Nanobody substitutions against the VapC endonuclease

The target is VapC, the tRNA(fMet)-specific endonuclease that acts as the toxin of a bacterial toxin-antitoxin pair. The site chosen on it poses a mixed chemical problem. Greasy leucine and tyrosine side chains lie on neighbouring helices, but acidic and basic residues crowd around them, so a binder has to bury hydrophobic surface without setting like charges against each other. The binder is a nanobody, a single antibody domain that makes contact mostly through its three CDR loops. All structures here are models, and whether a substitution helps, harms or leaves binding unchanged is likewise a computed judgement, not a measurement.

Target sequence: MKVVLDTYPLIVLLKNEPGAEDVQRILYKIERREIDGLISSLTLSEIFYILARYMNTEFAATVLKYIKINLDWASVSDEIAEKGGEFKFKYTKDKGLPLADAIIAATAFKEKATLISGEEHFKKIEEIKVKTPQEFLKV
Starting nanobody: QVQLQESGGGLVQAGGSLRLSCAASGSISSAAVMGWYRQAPGKQREFVAISDFFGTDYAGSVKGRFTISRDNAKNTVYLQMNSLEPEDTAVYYCNVRNRGVDYWGQGTQVTVSA

Backbone model:
């Protein structure tokens, strides 16, 4: 089974917000190679920016080091970028779909992976499977 | 390049305890995931325990009986195995992941007799 982790679940874990335990369990499954886990290379940018603002640049760099050592990521290819534009166009009208999120959704589409996210706007994208961390861990 | 050497295996009676050690040569980051896996004869290698940036995790079959711990200053990871059962008989391997590459030790035999 292949998953793409959205930036939001990783932030939930890193800020120790409600639901962090479920994200931690998913990371353990990825680290144990029970499931194939990817993040978008855009998530590296978002993690650094968010953690640098919330905490400090040293903590952000430490988290990026963990990610680069232990997790796999998908680059934003021409095909993923183009699909991301298509998703943004198709799904922006209802509740808006930020371009970064559209590209993350396109990554899940191209990889034929389940997208793990807590953001509601992903669930309207018919072309992909989206689950919250809690939904993913249910049998 | 990382080289791993396990030690502490042996023969023990059911109910007994062993402490495994895995010394790493070379530089490993404190952010690296380190873990223990095992392989019984004729079976696939299976997960036992991991230690990462956030904490530790265990296979269901060993939870409560085994404890992974880590000494980053010594580049060493340990596995304390208590209440051993014959089903725990296997070769135990240390693992570290560095930049997408898994490094494995040679393994140490643990044999639990009835």
């Amino acid at each position: 089974m292949k998953v793409v982790l959205d930036t939001y679940p990783l932030i939930v874990l890193l800020k120790n917000e409600p639901g962090a335990e479920d994200v931690q369990r998913i990371l353990y499954k990825i680290e144990r190679r029970e499931i194939d886990g990817l993040i978008s290379s855009l998530t590296l940018s978002e993690i650094f920016y968010i953690l640098a603002r919330y905490m400090n640049t040293e903590f952000a760099a430490t988290v990026l080091k963990y990610i680069k050592i232990n997790l796999d990521w998908a680059s934003v290819s021409d095909e993923i970028a183009e699909k991301g534009g298509e998703f943004k166009f198709k799904y922006t009208k209802d509740k808006g779909l930020p371009l970064a999120d559209a590209i993350i959704a396109a990554t899940a589409f191209k990889e034929k992976a389940t997208l793990i996210s807590g953001e509601e706007h992903f669930k309207k994208i018919e072309e992909i499977k989206v689950k919250t961390p809690q939904e993913f861990l249910k049998v | 390049q990382v080289q791993l050497q396990e030690s502490g295996g042996g023969l023990v009676q059911a109910g007994g305890s062993l402490r495994l050690s895995c010394a790493a040569s070379g530089s490993i980051s404190s952010a690296a995931v380190m873990g223990w896996y095992r392989q019984a004869p004729g079976k696939q290698r299976e997960f036992v325990a991991i230690s990462d940036f956030f904490g530790t995790d265990y296979a269901g079959s060993v939870k409560g009986r085994f404890t992974i711990s880590r000494d980053n200053a010594k580049n060493t990871v340990y596995l304390q195995m208590n209440s051993l059962e014959p089903e725990d008989t296997a070769v135990y391997y240390c693992n570290v992941r560095n930049r997408g590459v898994d490094y494995w030790g040679q393994g140490t035999q643990v044999t639990v007799s009835a």

Residues are numbered sequentially along each chain. On the target, Leu13, Leu14, Leu27, Tyr28 and Tyr66 supply most of the greasy surface, with Glu31, Arg32, Arg33, Lys65 and Lys68 around it. In the starting model, the nanobody's Phe54 (CDR2) reaches the leucines, Ile50 and Asp52 (CDR2) lie by Tyr28, Ala31 and Val33 (CDR1) lie near Tyr66 and Asn70, and CDR3 runs past Arg33 and Ile69.

1. The first mutant has valine in place of Ser29 in CDR1 and leucine in place of Gly55 in CDR2. Predicted affinity is much lower, and the starting design remains the incumbent. Ser29 makes only slight contact with the target's Lys65 and Ile69, and Gly55 with its Gln24 and Tyr28. The mutant has no dependable modelled placement. One possible reason is that leucine is too bulky where glycine sits close to Tyr28, but the two substitutions are not separated.

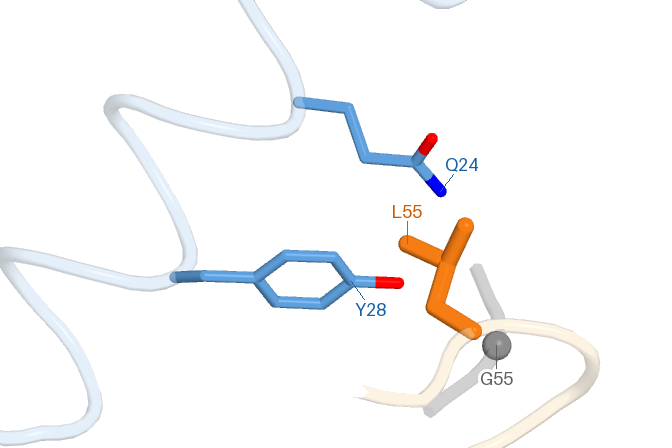
Close-up of leucine in place of Gly55, laid onto the earlier pose, with the old side chain gray, the new one orange and target residues Gln24 and Tyr28 blue. Here and below, any dashes link polar atoms that lie close in one sampled model; the text follows the consensus of the predictions, so the two can differ.

2. This mutant carries methionine in place of Phe54 and threonine in place of Gly55, neighbours in CDR2. Computed binding goes down sharply, so the incumbent is unchanged. Phe54 is the nanobody's main greasy contact, touching Leu13, Leu14, Gln24, Leu27 and Tyr66 of the target. Methionine is also greasy but lacks the aromatic ring, which may matter here. Threonine changes the neighbouring position at the same time, so the loss cannot be assigned to either.

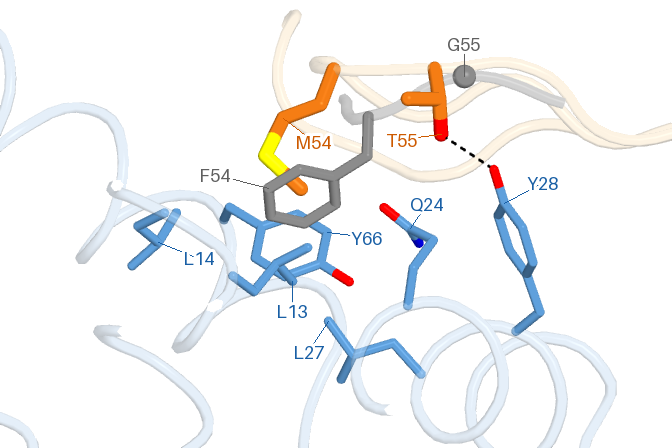
Close-up of methionine in place of Phe54 and threonine in place of Gly55, with target residues Leu13, Leu14, Gln24, Leu27, Tyr28 and Tyr66.

3. Here glutamate stands in place of Ile50 in CDR2. The substitution is predicted to be severely damaging, and the incumbent stays. Ile50 rests against the target's Tyr28 and Arg32. Glutamate could in principle attract Arg32, yet the model finds no reliable pose for it. A likely reading is that a charged side chain is a poor replacement for a greasy one beside Tyr28.

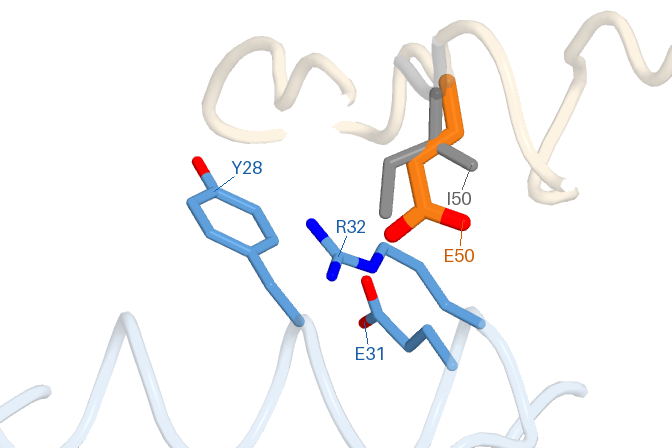
Close-up of glutamate in place of Ile50, laid onto the earlier pose, with target residues Tyr28, Glu31 and Arg32.

4. This mutant has lysine in place of Thr56, also in CDR2. The substitution is predicted to be tolerated, with binding about level, and it is not carried forward. Thr56 only grazes the target's Tyr28, and so does the lysine. With so little contact before or after, a neutral result is unsurprising.

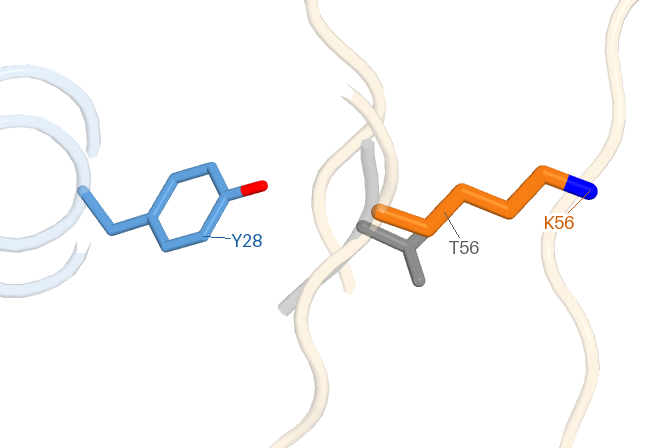
Close-up of lysine in place of Thr56, with target residue Tyr28.

5. Tyrosine goes in place of Asp52 in CDR2. The mutant is predicted to bind far worse, and the incumbent holds. Asp52 touches the target's Tyr28 and Glu31, and its negative charge lies uncomfortably near that of Glu31. Tyrosine removes the repulsion but is much larger, and its pose cannot be trusted. Size is the probable obstacle.

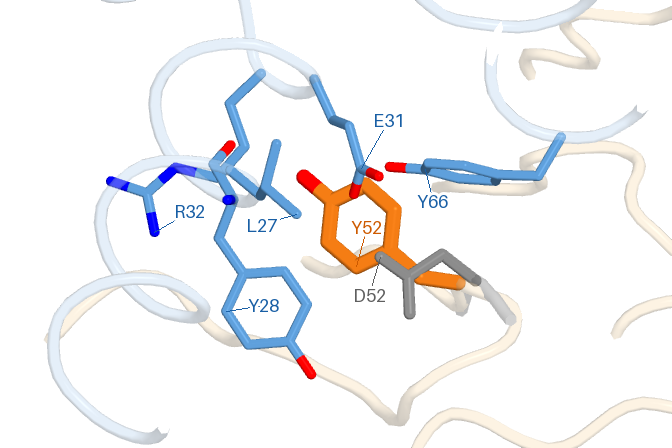
Close-up of tyrosine in place of Asp52, laid onto the earlier pose, with target residues Leu27, Tyr28, Glu31, Arg32 and Tyr66.

6. Three substitutions come together: proline in place of Ser29 and histidine in place of Ala31, both in CDR1, and proline in place of Tyr58 at the end of CDR2. Computed binding is essentially unchanged, and none of the three is kept. Pro29 now rests on the target's Ile69. His31 adds Thr62 to the contact with Tyr66 and keeps its backbone hydrogen bond to Asn70. Pro58 loses a slight touch on Arg32. Small gains and a small loss may cancel, though the mutant cannot show this.

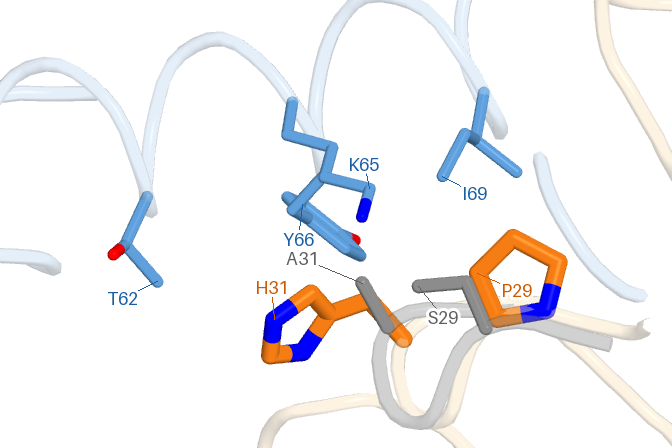
Close-up of histidine in place of Ala31 and proline in place of Ser29, with target residues Thr62, Lys65, Tyr66 and Ile69.

7. The next mutant pairs tyrosine in place of Phe54 in CDR2 with arginine in place of Asp102 in CDR3. The pair is predicted to weaken binding greatly, leaving the incumbent as it was. Tyrosine keeps the ring but brings a polar hydroxyl to the leucine-lined spot. Asp102 lies lightly against the target's Arg33, where arginine would set two positive charges near each other. Either change could plausibly hurt, and the result does not say which did.

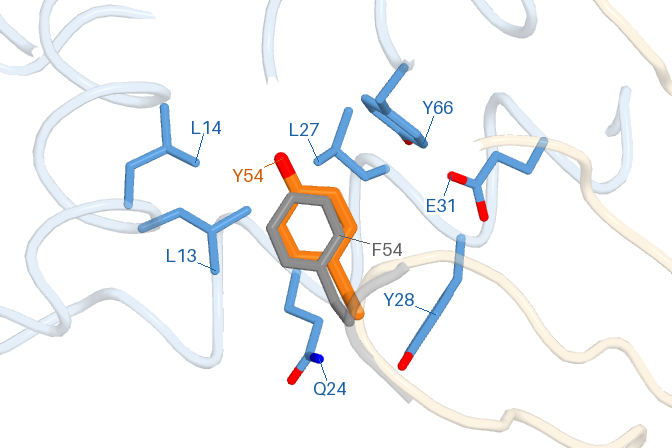
Close-up of tyrosine in place of Phe54, laid onto the earlier pose, with target residues Leu13, Leu14, Gln24, Leu27, Tyr28, Glu31 and Tyr66.

8. Glycine takes the place of Phe54, with nothing else altered. Predicted affinity is far lower, and the incumbent remains. The whole side chain that met Leu13, Leu14, Gln24, Leu27 and Tyr66 on the target is gone, and the modelled complex is no longer well defined. Loss of that buried greasy surface is the natural inference.

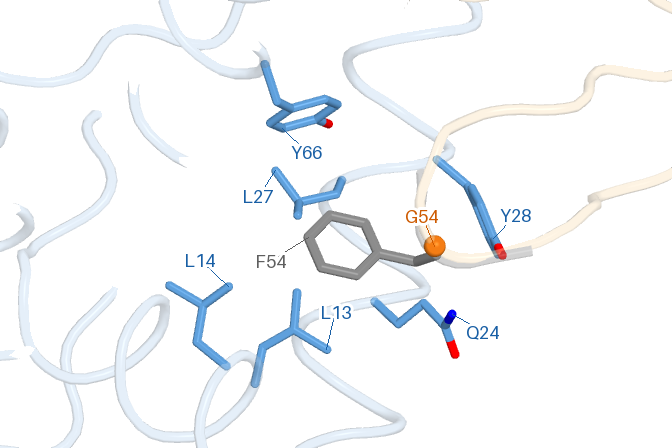
Close-up of glycine in place of Phe54, laid onto the earlier pose, with target residues Leu13, Leu14, Gln24, Leu27, Tyr28 and Tyr66.

9. Isoleucine now replaces Phe54, again on its own. The mutant is predicted to bind worse, though the drop is less extreme than with glycine, and the incumbent is kept. Isoleucine is greasy but smaller and not aromatic. That probably leaves the target's leucines and Tyr66 less well covered, although the pose is too uncertain to confirm it.

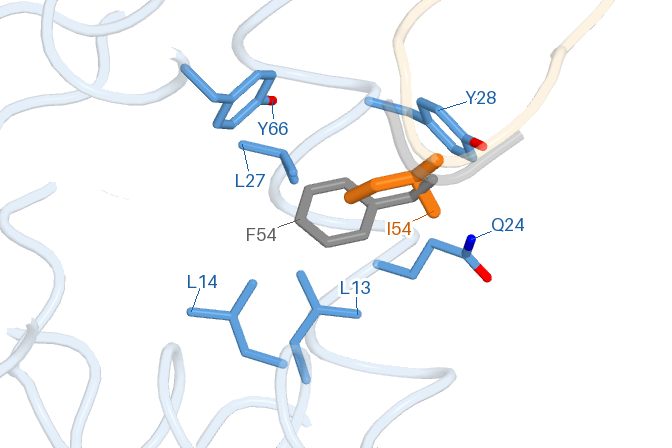
Close-up of isoleucine in place of Phe54, with target residues Leu13, Leu14, Gln24, Leu27, Tyr28 and Tyr66.

10. This mutant combines tryptophan in place of Phe53 in CDR2 with asparagine in place of Arg97 and arginine in place of Gly100, both in CDR3. Computed binding falls steeply, and nothing is carried forward. Phe53 touches the target's Thr62 and Tyr66, Arg97 hydrogen-bonds to the backbone of Glu31, and Gly100 brushes Ile69. Extra bulk at 53 and 100 may be hard to fit, but three simultaneous changes leave the cause open.

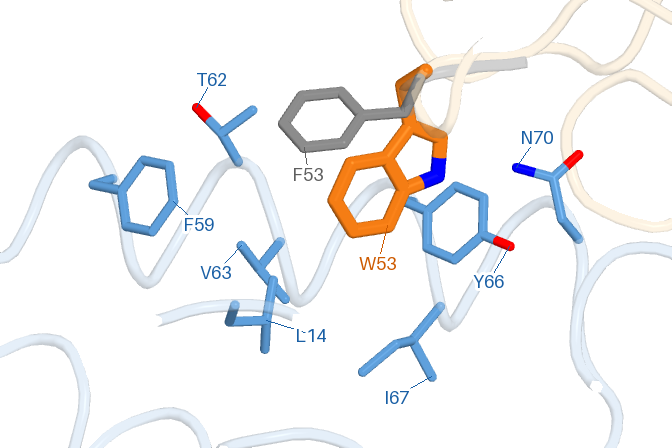
Close-up of tryptophan in place of Phe53, laid onto the earlier pose, with target residues Leu14, Phe59, Thr62, Val63, Tyr66, Ile67 and Asn70.

11. Leucine in place of Ala31 in CDR1 is joined by asparagine in place of Asp52 in CDR2. Predicted affinity is higher, and this mutant becomes the incumbent. Leu31 reaches Thr62 and Lys65 of the target as well as Tyr66, and keeps the backbone hydrogen bond to Asn70. Asn52 stays against Tyr28 and Glu31, and now hydrogen-bonds to Glu31 instead of facing it with a like charge. More greasy contact and less repulsion both fit the gain, but their shares are unknown.

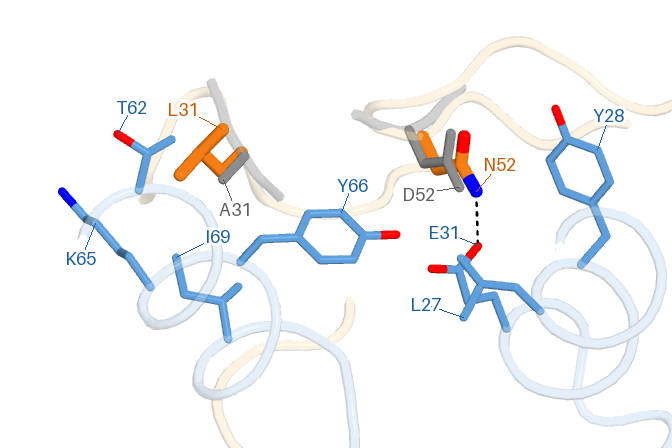
Close-up of leucine in place of Ala31 and asparagine in place of Asp52, with target residues Leu27, Tyr28, Glu31, Thr62, Lys65, Tyr66 and Ile69.

12. To the new incumbent are added serine in place of Ala32 in CDR1, and lysine in place of both Arg97 and Arg99 in CDR3. The set is predicted to be advantageous, and all three substitutions are kept. Ser32 touches the target as lightly as alanine did. Lys97 gives up a salt bridge with Asp72 but hydrogen-bonds to the backbone of Glu31 and contacts Asn70, still close to the like-charged Arg33. Lys99 loses a backbone pairing with Ile69, which Gly100 takes up. These trades do not clearly explain the improvement.

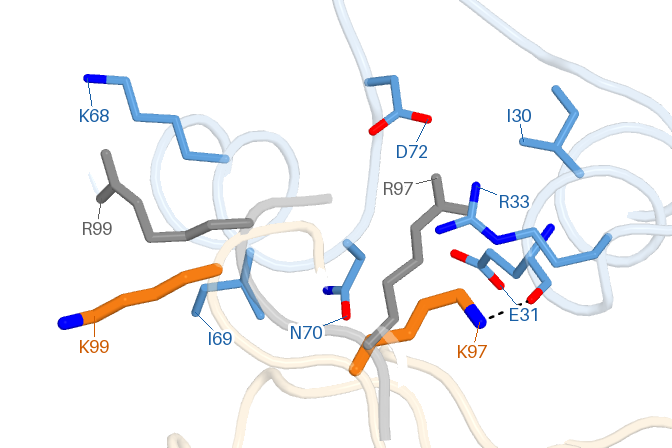
Close-up of lysine in place of Arg97 and of Arg99, with target residues Ile30, Glu31, Arg33, Lys68, Ile69, Asn70 and Asp72.

13. Tyrosine goes in place of Lys99 in CDR3, alone. The mutant is predicted to bind better and takes over as the incumbent. Lys99 only skims the target's Lys68 and Ile69, whereas Tyr99 lies firmly against both and restores the backbone hydrogen bond with Ile69. An uncharged aromatic side chain probably suits this spot better than a positive one beside Lys68.

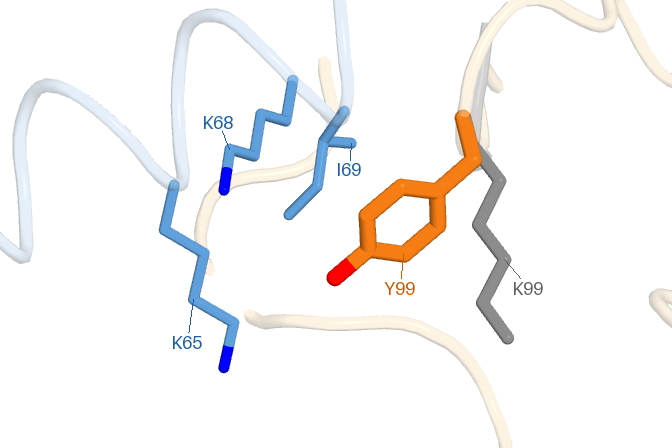
Close-up of tyrosine in place of Lys99, with target residues Lys65, Lys68 and Ile69.

14. Serine replaces Gly55 in CDR2. Computed binding goes down, and the incumbent is retained. Ser55 gains a backbone hydrogen bond to the target's Tyr28, but neighbouring Phe54 loses its own to Gln24. Even this small side chain may disturb how the loop sits, though one bond gained for one lost does not by itself account for the drop.

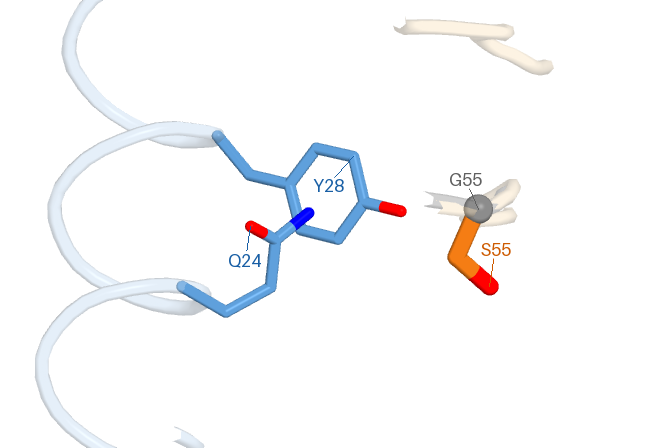
Close-up of serine in place of Gly55, with target residues Gln24 and Tyr28.

15. This mutant puts asparagine in place of Ser29 and phenylalanine in place of Leu31, both in CDR1. It is predicted to bind much worse, and the incumbent stands. Leu31 already covers Thr62, Lys65 and Tyr66 on the target. Phenylalanine is greasy too but larger, so crowding is possible. The placement is unreliable, and the part played by Asn29 is unknown.

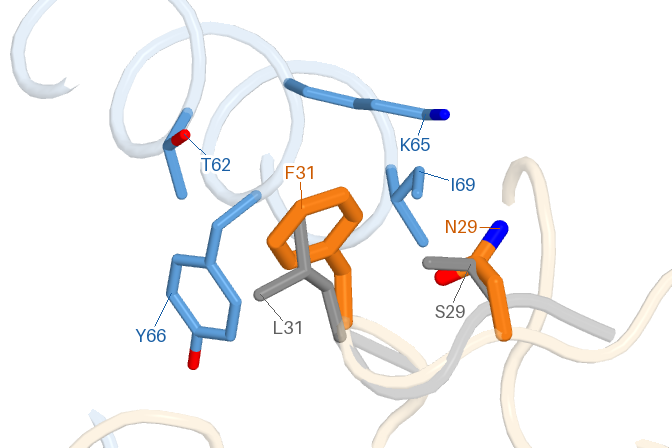
Close-up of phenylalanine in place of Leu31 and asparagine in place of Ser29, with target residues Thr62, Lys65, Tyr66 and Ile69.

16. Tryptophan in place of Asn52 in CDR2 comes with glutamine in place of Asp102 in CDR3. Together they are predicted to weaken binding severely, and the incumbent is unchanged. Asn52 hydrogen-bonds to the target's Glu31, and Asp102 now forms a salt bridge with Arg33. Tryptophan is far bulkier than asparagine, and glutamine has no charge to offer Arg33. Both losses are plausible causes, and they are not separated.

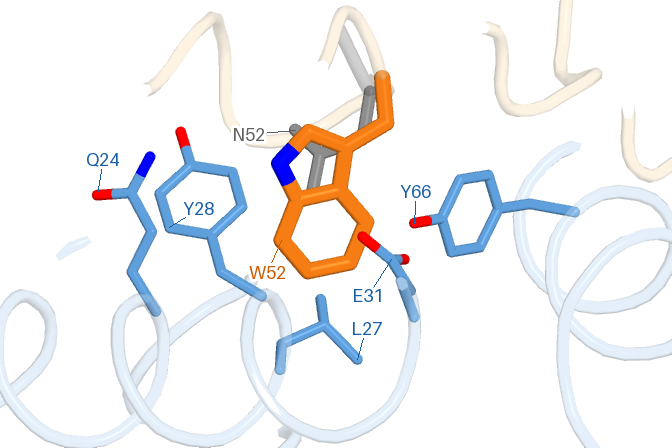
Close-up of tryptophan in place of Asn52, laid onto the earlier pose, with target residues Gln24, Leu27, Tyr28, Glu31 and Tyr66.

The best design overall is therefore the mutant from paragraph 13, which carries Leu31, Ser32, Asn52, Lys97 and Tyr99. Its predicted affinity is far higher than that of the starting nanobody, and its modelled interface is confident.

Final nanobody: QVQLQESGGGLVQAGGSLRLSCAASGSISSLSVMGWYRQAPGKQREFVAISNFFGTDYAGSVKGRFTISRDNAKNTVYLQMNSLEPEDTAVYYCNVKNYGVDYWGQGTQVTVSA

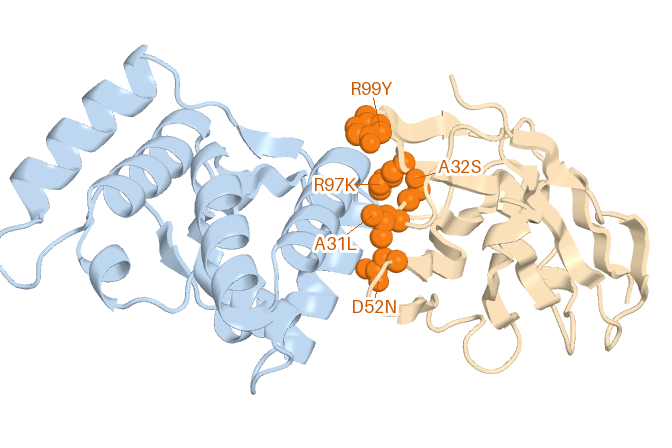
The whole final complex, with the target pale blue, the binder pale orange and the side chains that differ from the start shown as orange spheres.

What this target wants from a binder, as far as the predictions go, is a greasy centre with carefully matched polar edges. Position 54 matters most clearly: they favor phenylalanine against the leucines and Tyr66, since glycine and isoleucine each lose alone, and methionine and tyrosine lose in company. Beside it, glycine is favored at 55, where serine alone already costs affinity. Position 50 should stay greasy rather than acidic.

At 52, the predictions favor a compact side chain. Asparagine, which can hydrogen-bond to Glu31 without repelling it, arrives in a winning pair, while tyrosine fails alone and tryptophan fails in a pair. At 31, leucine looks suitable and phenylalanine doubtful, though neither is tested alone. At 99, tyrosine is favored over lysine by a direct comparison. Lysine at 97 is compatible with the best design, but its own contribution is unproven. An acid at 102 makes sense opposite Arg33, although both replacements there were tested alongside other changes. Position 56 appears forgiving.

The things to avoid are bulk at 52 and 55, a charge at 50, and anything that shrinks the aromatic contact at 54.